Mutating a minibinder against a phage tail assembly chaperone

The target is a tail assembly chaperone from an unclassified member of the Caudoviricetes, the tailed phages, and may be just one domain of it. The binding site is a mostly helical surface, rich in methionine and other nonpolar residues, with several arginines and glutamines among them.

Target sequence: MNALHVRIVELRERLLDGELEGTEVHMAYDAQGLPDALVTTPSTELLREYAACYAMDIAATTGGDIDAMRVLWARYIKHVGRQWFPAVIQFSMEFMVQVMMPQREEGIAMGLTAAEVQTSQELTTVALFERTLGRIDNVDSGTP

Starting binder, 72 residues: MSEEEKKIIKERIKELEEYVETEEDPWNKLMAKMMIVQLKAYLFQYDPDFDNDELFDAFVSFLKDLNGDKLL

Every structure and outcome here is computed, and nothing about binding has been measured. The binder meets the target through its second and third helices and the loops that follow each. Every mutant is made from, and compared with, the best design so far, called the template.

What happens with Q45R in the binder's second helix and D47Y in the next loop?

Result: The mutant scores level with the template and is set aside. Binder R45 still rests against target P86 but lacks the glutamine's hydrogen bond to the target Q83 backbone. Position 47 loses its backbone hydrogen bond to target R82, while binder F50 gains one, which may compensate.

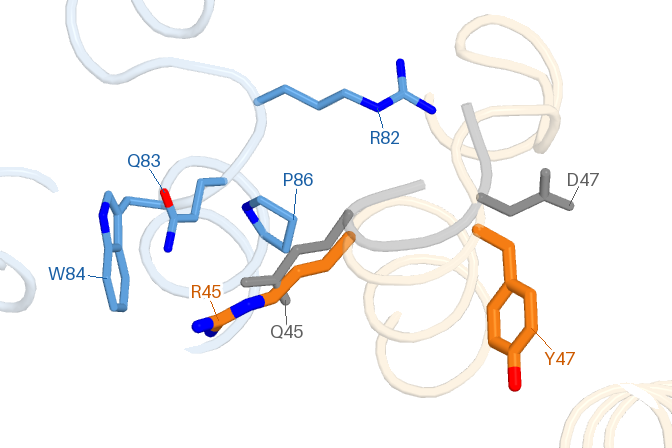
Q45R and D47Y near target R82, Q83 and P86, with old side chains gray, new ones orange and target residues blue. In every panel, a dashed line is a polar contact in that particular model; the text follows the consensus of the predictions, so the two can differ.

How does the binder respond to W27F and F44P, both in the second helix?

Result: The pair is predicted to destabilize the complex. Binder position 27 loses target V97. Proline at 44 gives up the phenylalanine's contact with target I77 and its backbone hydrogen bond to R82, and binder N52 stops bonding to target W73. Proline is small and disrupts helices, making it the likelier cause, though neither mutation is tested alone.

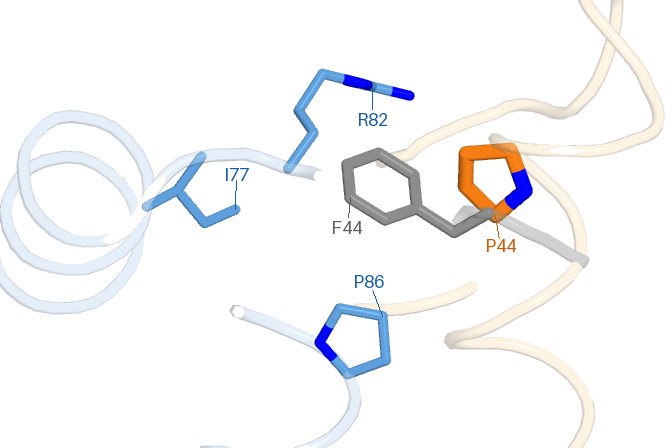
F44P beside target I77, R82 and P86.

What does F59W do in the third helix?

Result: Predicted stability is about unchanged, and the template stays. Binder F59 sits among target Y54, W73, I89 and M93. Tryptophan keeps these, reaches target I58 and M96, and hydrogen-bonds to Y54. However, binder W27 and F62 lose target V97, so the larger ring seems to trade contacts elsewhere for its own.

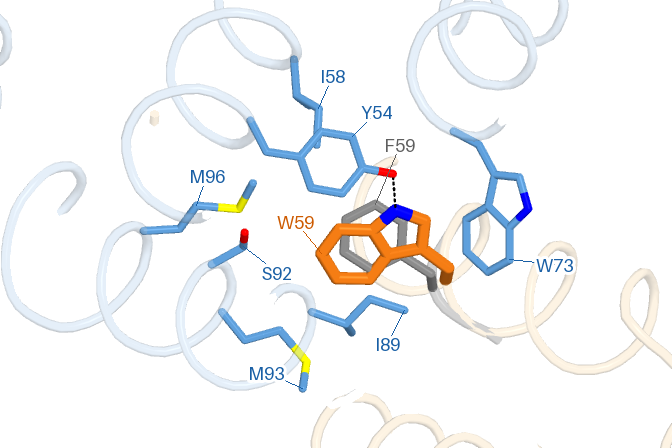
F59W among target Y54, I58, W73, I89, M93 and M96.

What follows from the neighboring second-helix mutations L30M and M31W?

Result: This mutant ties with the template and is dropped. Binder M30 lies against target V97 and M101, where leucine only grazed V97, but binder positions 27 and 31 both lose V97. One nonpolar contact appears to stand in for another.

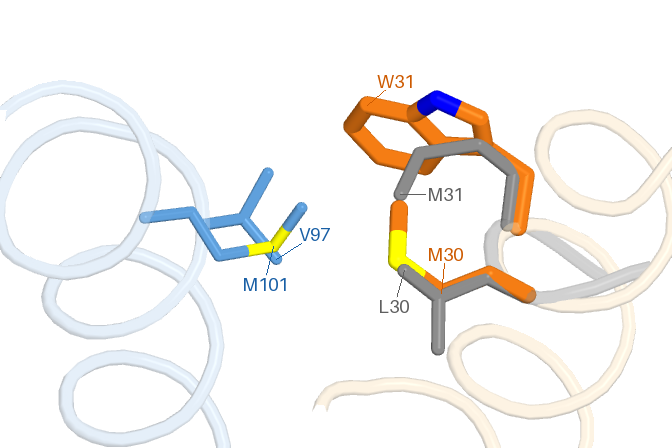
L30M and M31W with target V97 and M101.

What about F59Q, combined with L71F in the binder's terminal loop?

Result: The score hardly moves, so neither is kept. Binder Q59 loses target I89 and M93 but still touches W73 and Y54, hydrogen-bonding to the tyrosine. Binder F71, unlike leucine, reaches target M101. Either gain could offset the missing ring.

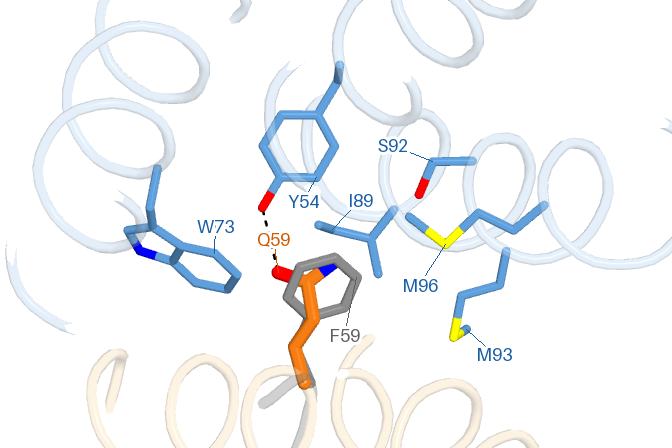
F59Q among target Y54, W73, I89 and M93.

How do W27L and F59I fare together?

Result: They score far below the template. Binder L27 misses target V97, and I59 keeps target W73 and I89 while losing Y54 and M93. The hydrogen bond from binder N52 to target W73 also goes. Both tolerated replacements at 59 reached Y54, so short, branched isoleucine may fail by missing it, although W27L could contribute.

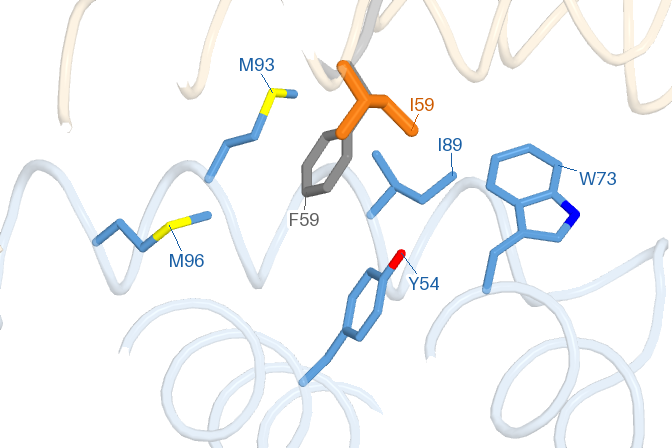
F59I among target Y54, W73, I89 and M93.

What is the effect of D47P, in the loop between the second and third helices?

Result: It is predicted to destabilize the complex severely. The template's D47 makes a backbone hydrogen bond to target R82, whereas the mutant cannot be placed reliably on the target. Tyrosine was tolerated without that bond, so the likelier trouble is proline restricting the loop's shape.

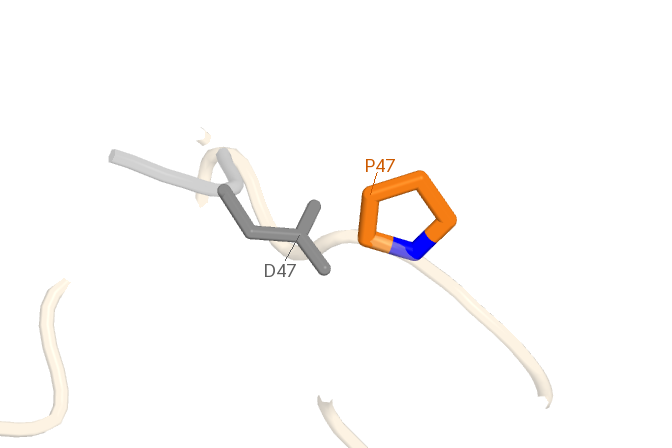
D47P laid onto the template's pose, with no target residue near enough to draw.

What does L72M do at the binder's last position?

Result: The mutant scores about the same and is not adopted. Binder L72 nestles against target A59, M96 and M100, while methionine makes no lasting contact. That terminal packing apparently contributes little.

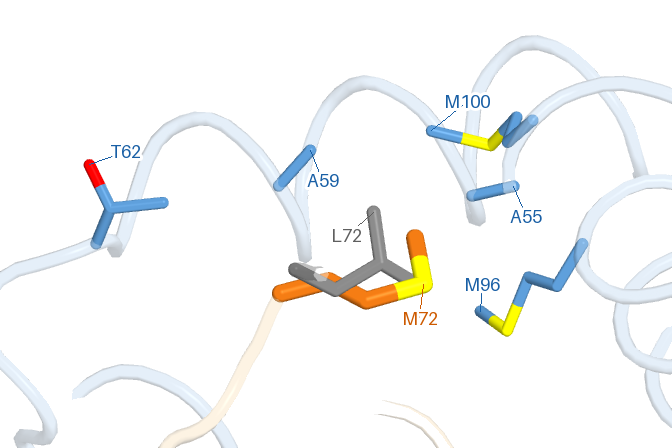
L72M near target A59, M96 and M100.

What comes of F50Y in the connecting loop with L66I in the third helix?

Result: No real change in stability is predicted, and the template stands. Binder Y50 brushes target R82, where phenylalanine had no consistent partner. Isoleucine at binder position 66 keeps target M101 but loses M96, and binder L30 picks up M101. These conservative swaps seem only to redistribute contacts.

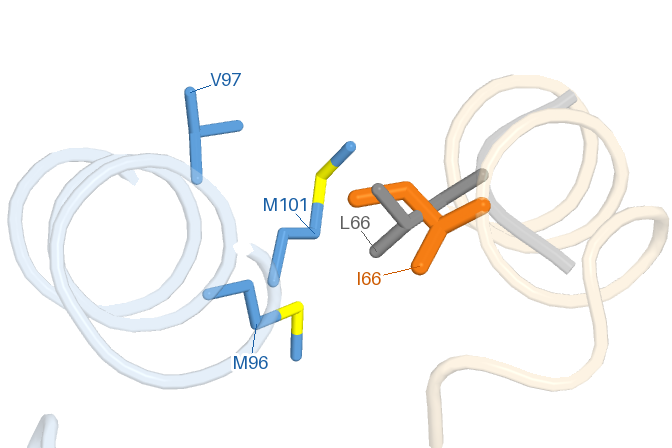
L66I beside target M96, V97 and M101.

What happens when V37L, in the second helix, accompanies L71F?

Result: The combination scores below the template. Binder L37 adds target I89 to the valine's M93 contact, and F71 again finds target M101. Meanwhile binder F59 loses M93 and gains target I58. L71F appeared earlier without a net penalty, so leucine crowding the region around F59 is a plausible but unproven cause.

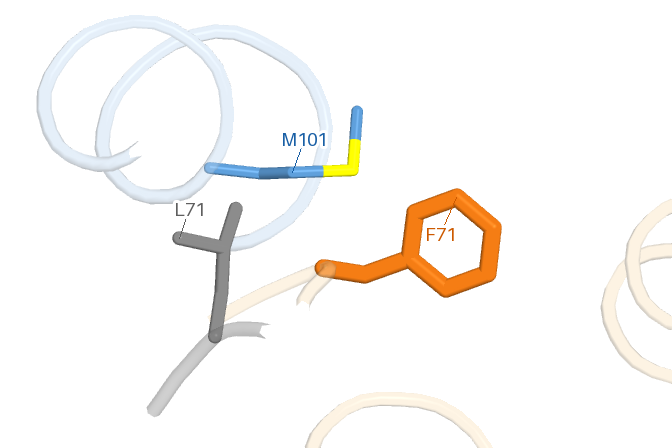
L71F near target M101, with the old binder laid onto the new pose.

How does Q45E perform alongside K70Q in the terminal loop?

Result: The pair is predicted to be roughly neutral and is left behind. Binder E45 loses the hydrogen bond to target Q83 and only skims R82, Q83 and P86. Binder Q70 hydrogen-bonds to target R104, which lysine did not engage. The loss and gain may cancel.

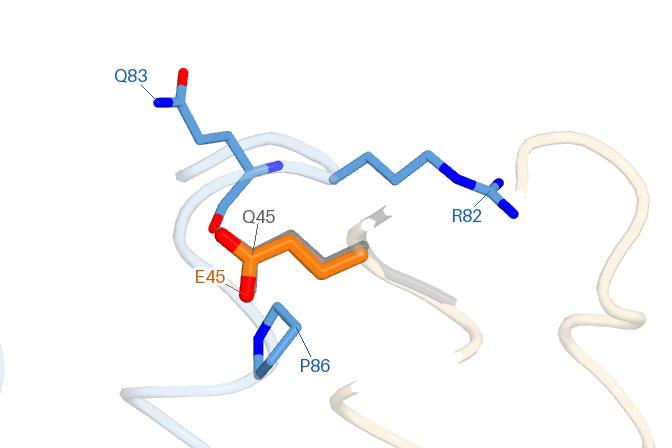
Q45E near target R82, Q83 and P86.

What do F44Y and the nearby loop mutation P48Q bring?

Result: The mutant matches the template without replacing it. Binder Y44 loses target I77 but preserves the packing and backbone hydrogen bond with R82. Position 48 merely grazes target R82 either way. An aromatic ring that maintains the R82 interaction seems sufficient at 44.

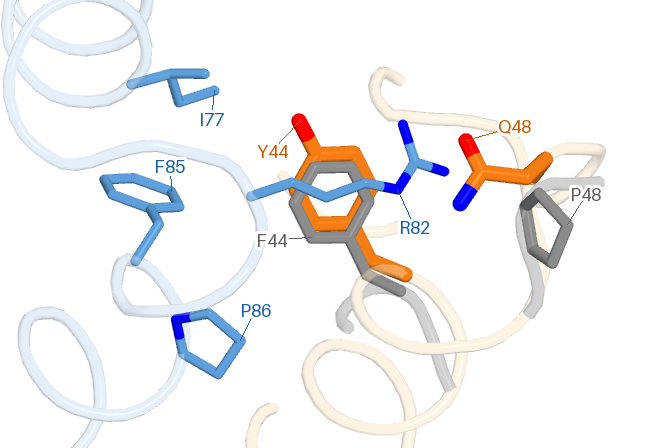
F44Y and P48Q with target I77, R82, F85 and P86.

What does K70E do?

Result: It scores above the template and becomes the new one. Neither lysine nor glutamate holds a persistent target contact here. Elsewhere, binder F59 gains target I58 and M96, while binder L63 loses I58. Direct contacts do not explain the gain, but Q70 showed that target R104 is within reach, and a negative charge should suit an arginine better than a positive one.

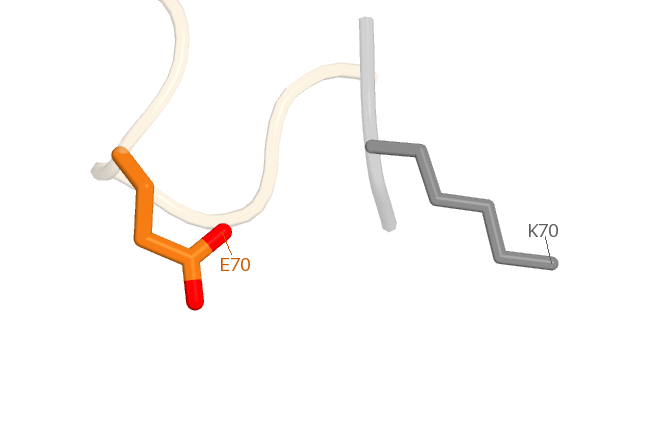
K70E with the old binder laid onto the new pose and no target residue close enough to draw.

On the template carrying K70E, what is the effect of L55K in the third helix?

Result: The score falls far below the template's. Binder L55 lies against the ring of target W73, and with lysine there the prediction finds no dependable binding arrangement. Burying a charge at this nonpolar contact is probably too costly.

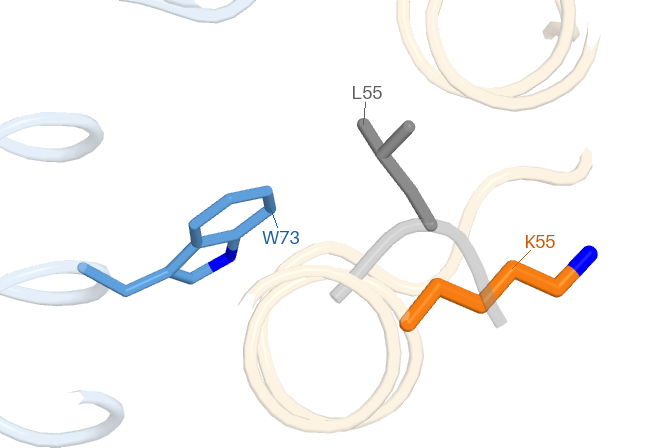
L55K laid onto the template's pose, next to target W73.

How does Q45K fare?

Result: This mutation is predicted to destabilize the complex. Binder K45 still touches target Q83 and P86 but loses the hydrogen bond to the Q83 backbone, and binder F59 loses target M96. Arginine and glutamate also lost that bond without a net penalty, though with partner mutations and on the earlier template. The lost bond may matter, but it does not explain the difference by itself.

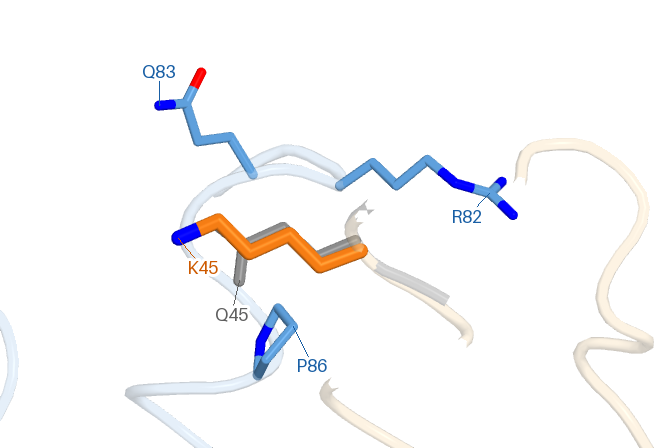
Q45K beside target R82, Q83 and P86.

What results from W27H together with N52E in the third helix?

Result: The pair is predicted to stabilize the complex, and both mutations enter the template. Binder H27 gives up target V97, so that contact is dispensable. Binder E52 retains the hydrogen bond to target W73, and a carboxylate may accept it from the tryptophan ring more strongly than an amide does. Neither mutation can be credited separately.

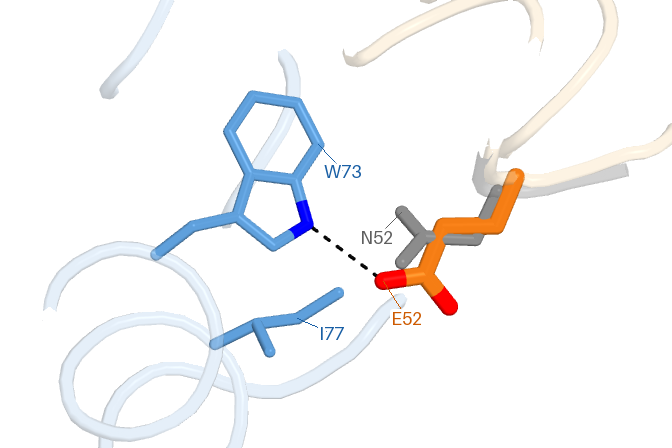
N52E with target W73 and I77.

With K70E, W27H and N52E in place, what does L72Q do?

Result: It scores on a par with the template, which is retained. Binder Q72 leaves target A59 and M96 and only brushes G64. Binder L30 and M31 gain nonpolar contacts, while Q38 loses target Q90 and D47 loses its bond to target R82. As with methionine, removing the terminal leucine costs little overall.

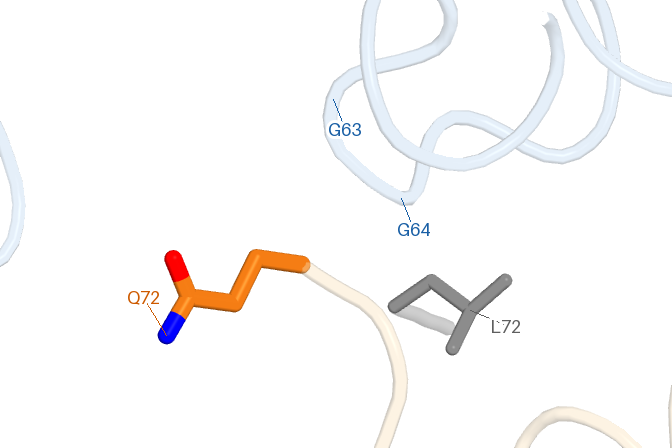
L72Q near target G63 and G64, with the old binder laid onto the new pose.

The best design carries W27H, N52E and K70E. It scores above the starting binder, and its interface is predicted with confidence.

Final sequence: MSEEEKKIIKERIKELEEYVETEEDPHNKLMAKMMIVQLKAYLFQYDPDFDEDELFDAFVSFLKDLNGDELL

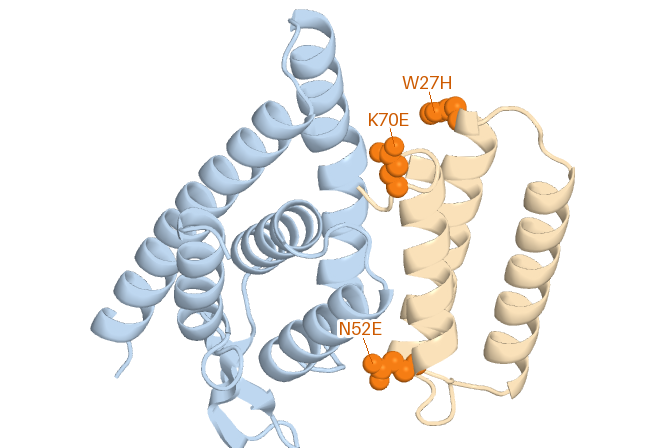
The final complex, with the target pale blue, the binder pale orange and the side chains that differ from the start as orange spheres.

The predictions favor a nonpolar third-helix face built around target W73. Binder L55 lies against that ring, F56 spans target I66, M69, R70 and W73, and position 59 does best with a side chain that reaches target Y54. Binder F62, L63 and L66 cover the target's methionines and V97, with M34 and V37 meeting target M93. Beside this face, the best design has an acceptor at binder position 52 for target W73 and a salt bridge from binder D53 to target R70. Several of these residues were never mutated, so their roles rest on modelled contacts alone.

At the target's R82 loop, the predictions favor an aromatic residue at binder position 44, glutamine at 45 and a backbone able to hydrogen-bond to R82. They also prefer glutamate to lysine at binder position 70, while the contacts of W27 and L72 appear optional. They argue against lysine at 55 or 45 and proline at 47 and, less certainly because these came in pairs, against proline at 44, isoleucine at 59 and leucine at 37.